# Reading a minibinder interface, swap by swap

The target is an archaeal protein containing a pyruvate/ketoisovalerate oxidoreductase catalytic domain: MIQIRIGGWAGQGVILAGTILAETFSRVLKKNVVMTRSYTAAVRSGITTSDIIVDDDEIYDLIITRPNVMIFMYQKTLDRYIDLAKKSDFVIVDSSLIKNIPEEIKNVYRIDASRIASEISSPRIANMVLLGYYSRVTGHLGLRDLEESIRNTVSKRFVEEDIRAITAGYSFSPQ

The starting design is a 64-residue minibinder: MRRRSPADTEFDGGFVIVPEDEVPDFLAAYRRARREAPGSATFREIYRAAVEAYQAEMARLAAQ

A model of the two together, with the target as the first chain:
């Protein structure tokens, strides 16, 4: 079983990134998947999450309690979920946006996702760069699996830039 | 154009995106589907039944 939380704010494509992961595991890889989403009002920080549970077998608990993977795009989301991040096998962060990571979080994987996205077209595709890097560091799914899901899910006019973004994230060498 | 995600289409063995505030309603649908399922039912069969019941409920509420 894999439990994934993607955390950011509403403008960062958190739900779209979660949808692509869930589509990839479910439709392309034929896994059992549950996805939930949440957000807070902008007055209350505007934190948004996508929660994905994946298993080959039965999923008994439909709510994430201990995520194996956390992907952070927003400092406030990391700050809110530090206790879960300490227990995660993979904590992937956009190092362009997240500067303060407690030393207690051991399994941190940093990528300048917003900078890379800006070099391709716009910082708005940083979510796709992070999915490519997720594929690289975890091996839970492949780059071609993500590409297939993007072609099936994303508006045709955005497909090519999203594929460039996942490819850049996948090709990023860890520091 | 219709999205290809489960939220806007017929269930094809995929998933549905459940808003956090609707999770209790989906859990109720899932628990009922699991209780009513044959002992040999797979997770996918139970989940499909839960998704269909949940989506039908959401459609019924939208018509009100």
């Amino acid at each position: 079983m894999i439990q994934i939380r993607i955390g950011g704010w509403a403008g960062q494509g958190v739900i779209l990134a979660g949808t692509i992961l869930a589509e990839t595991f479910s439709r392309v890889l034929k896994k059992n998947v549950v996805m939930t989403r949440s957000y807070t009002a902008a007055v209350r920080s505007g934190i948004t999450t996508s929660d994905i549970i994946v298993d080959d077998d039965e999923i008994y608990d439909l709510i994430i309690t201990r995520p194996n993977v956390m992907i952070f795009m927003y400092q406030k989301t990391l700050d809110r979920y530090i206790d879960l991040a300490k227990k995660s096998d993979f904590v992937i962060v956009d190092s362009s946006l997240i500067k303060n990571i407690p030393e207690e979080i051991k399994n941190v994987y940093r990528i300048d996702a917003s900078r890379i996205a800006s070099e391709i077209s716009s910082p708005r595709i940083a979510n796709m760069v992070l999915l490519g890097y997720y594929s690289r560091v975890t091996g839970h799914l492949g780059l071609r699996d993500l590409e297939e899901s993007i072609r099936n899910t994303v508006s045709k006019r955005f497909v090519e830039e999203d594929i460039r973004a996942i490819t850049a994230g996948y090709s990023f060498s860890p520091q | 154009m219709r999205r290809r995600s489960p939220a806007d289409t017929e269930f094809d063995g995929g998933f549905v995106i459940v808003p956090e505030d609707e999770v209790p309603d989906f859990l109720a649908a899932y628990r009922r589907a699991r209780r009513e399922a044959p002992g040999s039912a797979t997770f996918r069969e139970i989940y499909r039944a839960a998704v269909e019941a949940y989506q039908a409920e959401m459609a019924r509420l939208a018509a009100q």

The binder lays a strand alongside a target strand, pairing backbones with the target's M35 and R37. A binder loop reaches the target helix bearing A22 and E23, while the binder's helices meet the target loop running from E58 to I63. All structures and binding outcomes here are computed predictions, and none comes from an assay.

Each round makes one or more swaps in the best binder so far, called the template, and is judged against it.

## 1. V18E/F43I

The binder's V18 pairs backbones with target M35 and R37, and its F43 rests against target N32, E58 and I59. Does V18E/F43I leave affinity intact?

No, predicted affinity drops, and no reliable binding pose emerges. A charge in the pairing strand could be responsible, as could the lost aromatic ring, but the two cannot be separated here.

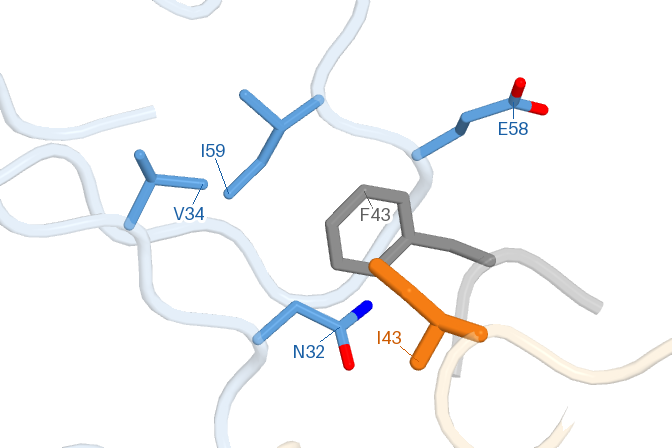
F43I overlaid on the template's pose near target N32, V34, E58 and I59, with the old side chain gray, the new one orange and target residues blue. Each close-up shows one of several predicted models, with close polar atoms joined by dashes; some don't hold up in repeat predictions, and the text doesn't count them.

## 2. F15Q

The binder's loop residue F15 nestles among target A22, E23, V33 and M35. Does F15Q loosen the binder's hold?

Yes, the modelled hold is reduced, and the binder's placement becomes uncertain. Glutamine's polar amide is probably a poor substitute for a ring on this largely greasy patch.

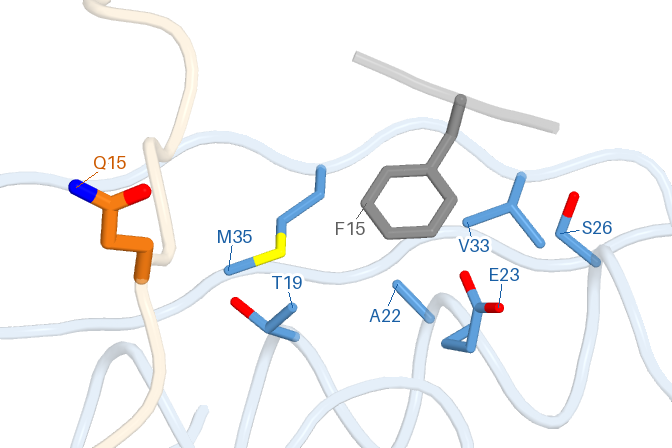
F15Q overlaid on the template's pose, beside target A22, E23, V33 and M35.

## 3. V23N

V23, in the binder's first helix, touches target T36 and I63. Suppose V23N is introduced: is binding predicted to drop?

Yes, it is predicted to drop, with no dependable pose to inspect. Asparagine is close to valine in size, so its polarity or its weaker taste for helices may be the trouble.

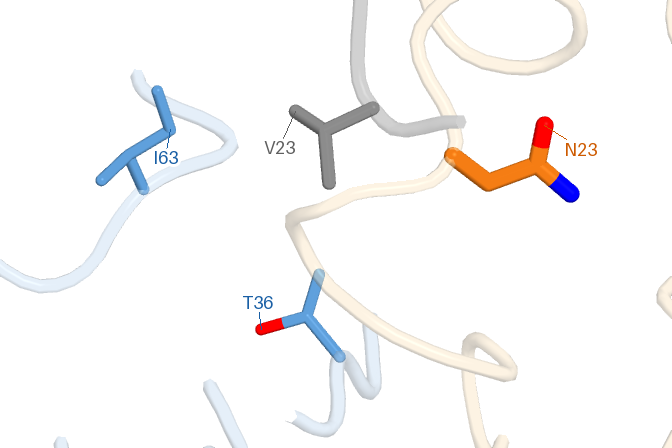
V23N superimposed on the template's pose, with target T36 and I63.

## 4. E20D

The binder's E20 makes a backbone hydrogen bond with target R37 and leans on target S38. Does affinity survive E20D intact?

No, computed affinity falls, and the docking is unresolved. The charge is unchanged, which suggests that side-chain reach or backbone preference matters where the binder's strand gives way to helix.

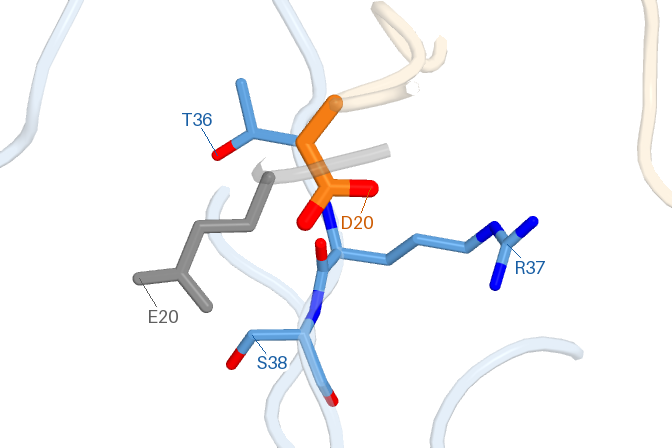
E20D laid over the template's pose, near target T36, R37 and S38.

## 5. I17Y/Y47F

The binder's I17 lies against target M35 and R37, while Y47, in its second helix, touches target V34. Does I17Y/Y47F reduce the binder's grip?

Yes, the predicted grip weakens, leaving no trustworthy contacts to read. One swap adds bulk to the strand and the other removes a hydroxyl, and either might carry the cost.

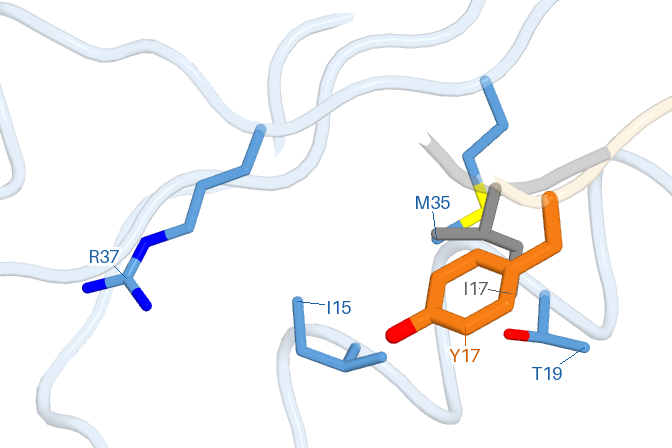
I17Y beside target I15, T19, M35 and R37.

## 6. F15S

Assume F15S replaces the binder ring that sits on target A22, E23, V33 and M35. Is binding expected to fall?

Yes, it is expected to fall, and the binder cannot be placed with confidence. Small, polar serine would likely leave most of the patch uncovered.

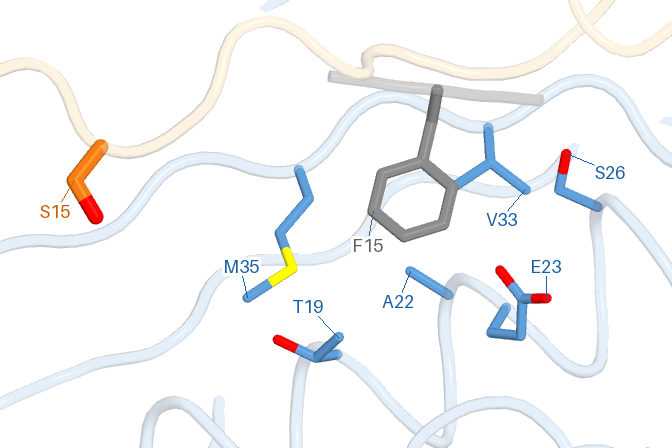
F15S overlaid on the template's pose, among target A22, E23, V33 and M35.

## 7. I17V/R34N

The binder's I17 contacts target M35 and R37. Its R34, in the first helix, lies against target Y60 and forms a salt bridge with target E58. Does I17V/R34N preserve affinity?

No, predicted affinity declines, without a clear pose. Valine trims a carbon from the strand's packing, and neutral asparagine cannot form the salt bridge. Either loss, or both, could matter.

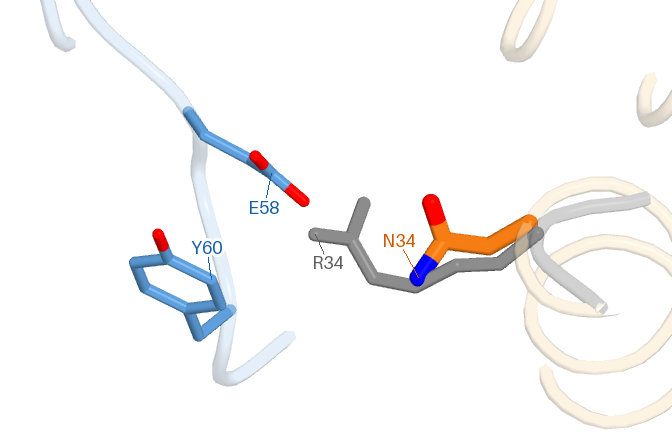
R34N superimposed on the template's pose, next to target E58 and Y60.

## 8. F15N

F15N puts a short amide where the binder's ring meets target A22, E23, V33 and M35. Might that weaken the hold?

Yes, the computed hold is weaker, and the complex is poorly defined. Asparagine joins glutamine and serine in suggesting that this spot needs a substantial nonpolar surface.

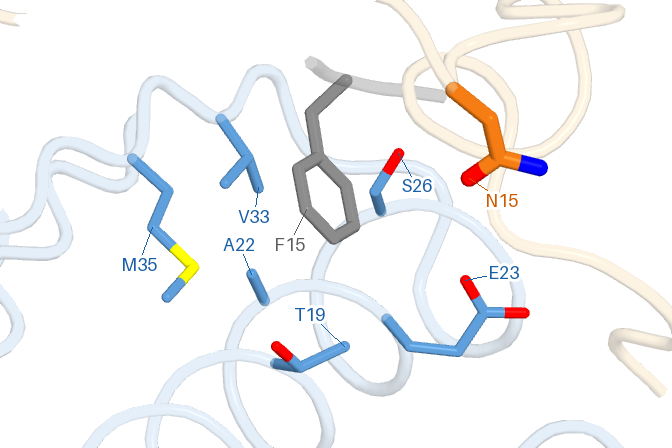
F15N laid over the template's pose, with target A22, E23, V33 and M35.

## 9. I17W

Imagine I17W in the binder's strand, where isoleucine rests on target M35 and R37. Is binding predicted to suffer?

Yes, it is predicted to weaken, and no convincing pose appears. Tryptophan is hydrophobic too, but its broad rings may fit less well than a compact, strand-favoring isoleucine.

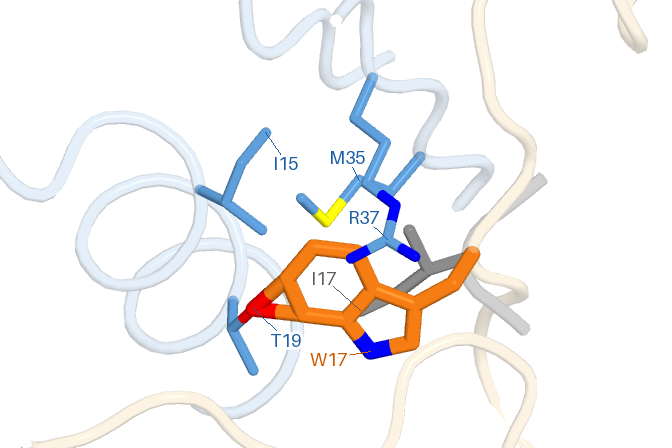
I17W near target I15, T19, M35 and R37.

## 10. D12R

The binder's loop residue D12 has no steady contact with the target. Does D12R leave affinity where it was?

No, predicted affinity actually increases, and by a lot, so this variant becomes the template. R12 touches target T19 and forms a salt bridge with target E23. The pose shifts: binder V16 gains a backbone hydrogen bond with target M35 and packing on target V34, while binder V23 leaves target T36.

Removing a negative charge near the target's E23 plausibly lets the strands pair more fully. That relief could matter more than the new salt bridge.

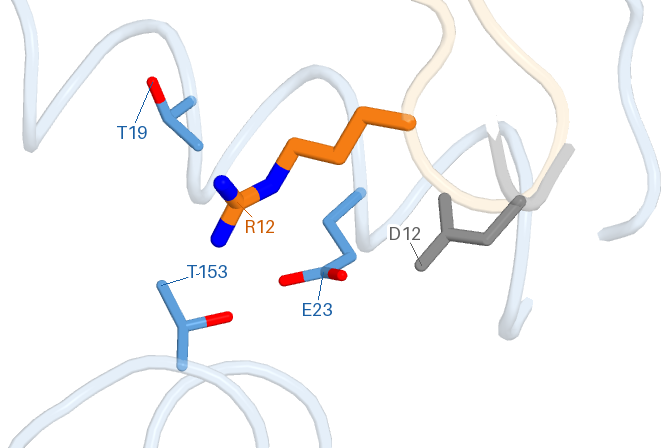
D12R with the old binder laid onto the new pose, near target T19, E23 and T153.

## 11. F15V

In the new template, binder F15 touches target S26 as well as A22, E23, V33 and M35. Does F15V reduce how well the binder holds on?

Yes, the predicted hold is greatly reduced, and the pose becomes unreliable. Being nonpolar is apparently not enough, since valine lacks the ring's reach and flat face.

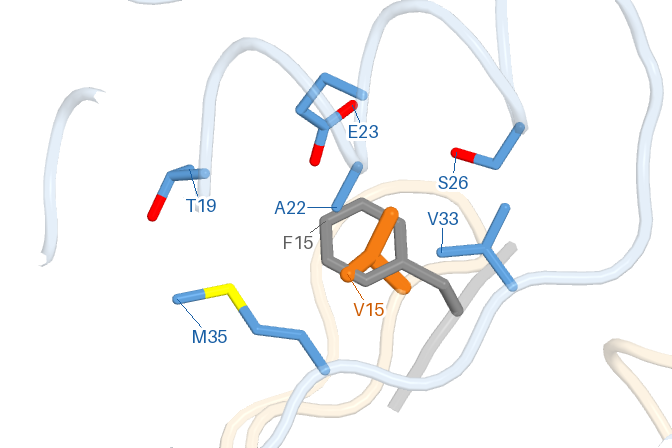
F15V among target A22, E23, S26, V33 and M35.

## 12. I17F

Binder I17 still sits against target M35 and R37. If I17F is introduced, is binding predicted to drop?

Yes, it is predicted to drop sharply. F17 keeps both partners, and binder V16 gains a backbone hydrogen bond with target V33. However, binder R12, F15 and V16 lose their packing on target T19, S26 and V34, respectively. The ring may fit only at its neighbors' expense.

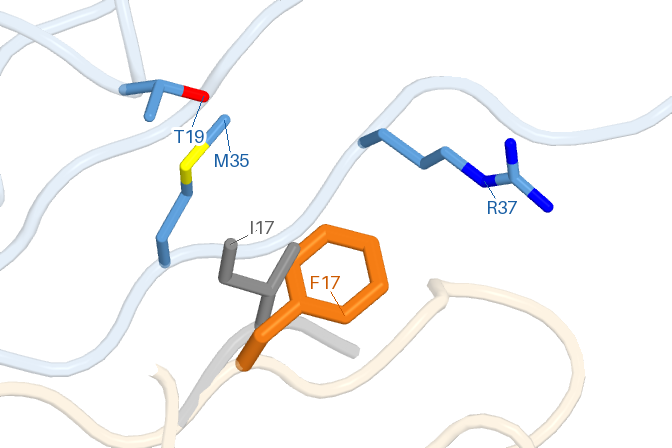
I17F beside target T19, M35 and R37.

## 13. S5R/Y47L

The binder's loop residue S5 makes no lasting contact, while its Y47 touches target V34 and hydrogen-bonds to the backbone of target I59. Is affinity unchanged by S5R/Y47L?

No, computed affinity rises, and both swaps enter the template. R5 hydrogen-bonds to target Y39, whereas L47 only grazes target V33 and V34. Some packing disappears elsewhere, including binder R12 on target T19. The new bond may help, or leucine may ease crowding, but neither swap is tested alone.

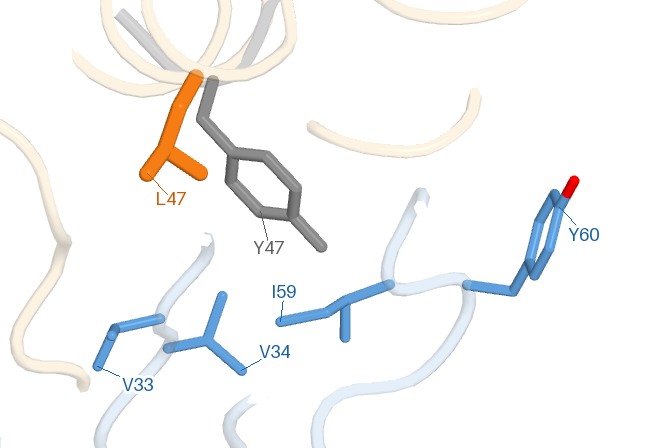
Y47L near target V33, V34, I59 and Y60.

## 14. Y30L

Y30, in the binder's first helix, hydrogen-bonds to the backbone of target I59. Does Y30L loosen the hold?

No, the modelled hold becomes firmer, and the swap is carried forward. L30 settles against target Y60, as do binder L27 and F43, and F43 also reaches target V34. The smaller leucine seems to let the helices close around the target's ring, repaying the lost hydrogen bond.

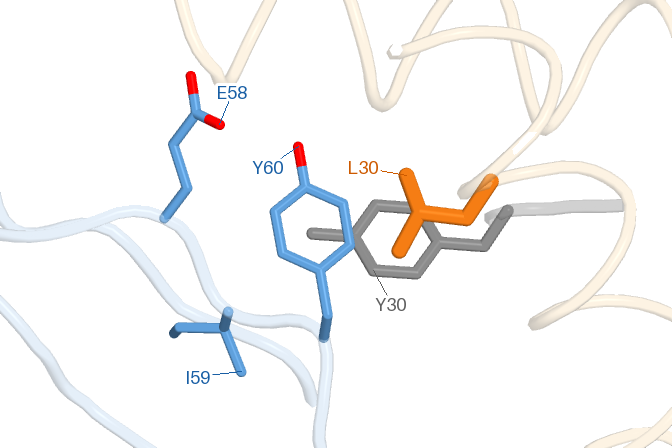
Y30L beside target E58, I59 and Y60.

## 15. P19W

P19 ends the binder's strand and rests on target R37. Assume P19W is made: is binding expected to decline?

Yes, it is expected to decline, so the template keeps proline. W19 spreads across target R37, S38 and Y39, and binder V23 gains target I63, but binder R34 loses its packing on target E58. The contacts alone do not explain the result. Perhaps proline's rigidity helps set up the adjoining helix.

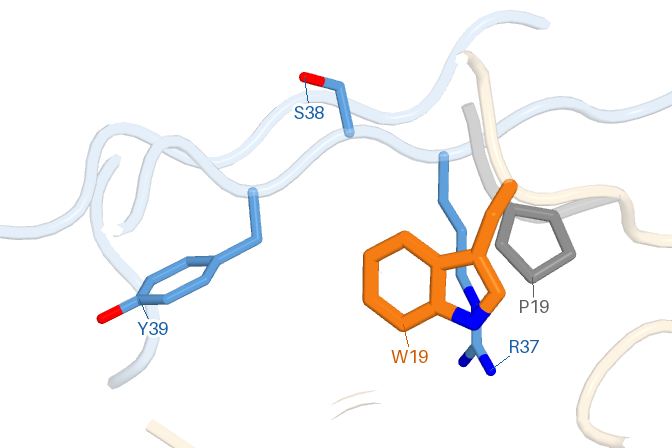
P19W alongside target R37, S38 and Y39.

## 16. F43Y

F43, in the binder's second helix, now touches target N32, V34, E58, I59 and Y60. Does F43Y leave affinity intact?

Yes, predicted affinity is about the same, and the template stays as it is. Y43 adds a hydrogen bond to the backbone of target I59 and keeps all the packing except that on target V34. The gain and loss may roughly cancel.

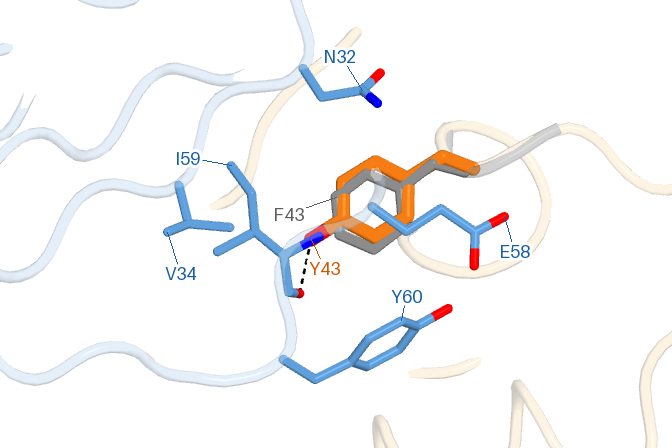
F43Y among target N32, V34, E58, I59 and Y60.

## 17. R12T

By now, binder R12 only brushes target T19, E23 and T153. Does R12T weaken the binder's hold?

No, the predicted hold is essentially unaffected, and the template retains arginine. T12 has no stable target contact. Meanwhile, the backbone of binder G13 gains a hydrogen bond to target S26, and binder F26 loses touch with target L62. Since neutral threonine does about as well, the earlier gain here may have come mostly from removing aspartate.

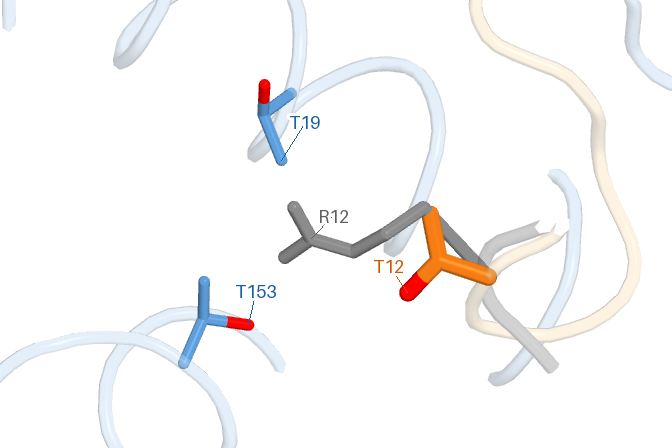
R12T near target T19 and T153.

## What this target wants

The best design is the template from round 14: MRRRRPADTEFRGGFVIVPEDEVPDFLAALRRARREAPGSATFREILRAAVEAYQAEMARLAAQ

It carries S5R/D12R/Y30L/Y47L, has a confidently modelled interface, and is predicted to bind far better than the start.

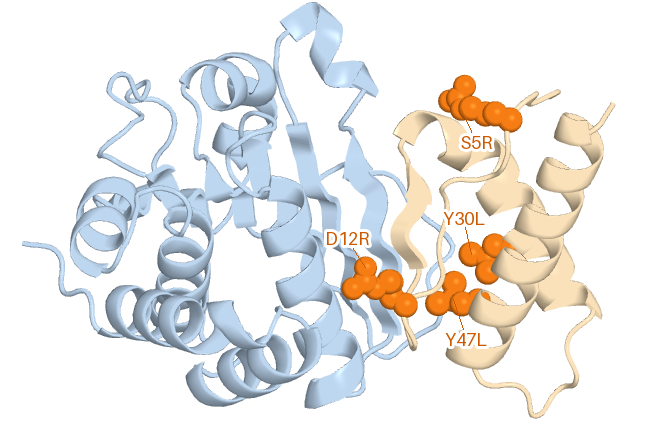
The whole final complex, with the target pale blue, the binder pale orange and side chains that differ from the start as orange spheres.

The predictions favor a binder whose V16, V18 and E20 pair backbones with the target strand at M35 and R37. Along that stretch, they prefer compact isoleucine at binder position 17, proline at 19 and glutamate at 20. Just before it, binder position 15 wants phenylalanine to cover the patch around target A22, V33 and M35.

On the binder's helices, the predictions favor nonpolar side chains at 23, 26, 27 and 30, facing target Y60 and L62, with leucine beating tyrosine at 30. Either phenylalanine or tyrosine serves at binder position 43. The best design also keeps its R34 salt bridge to target E58, though that is never tested alone, and its R5 and L47 are supported only as a pair.

In the binder, the predictions argue against aspartate at 12, small or polar residues at 15, bulky rings at 17 and 19, and asparagine at 23.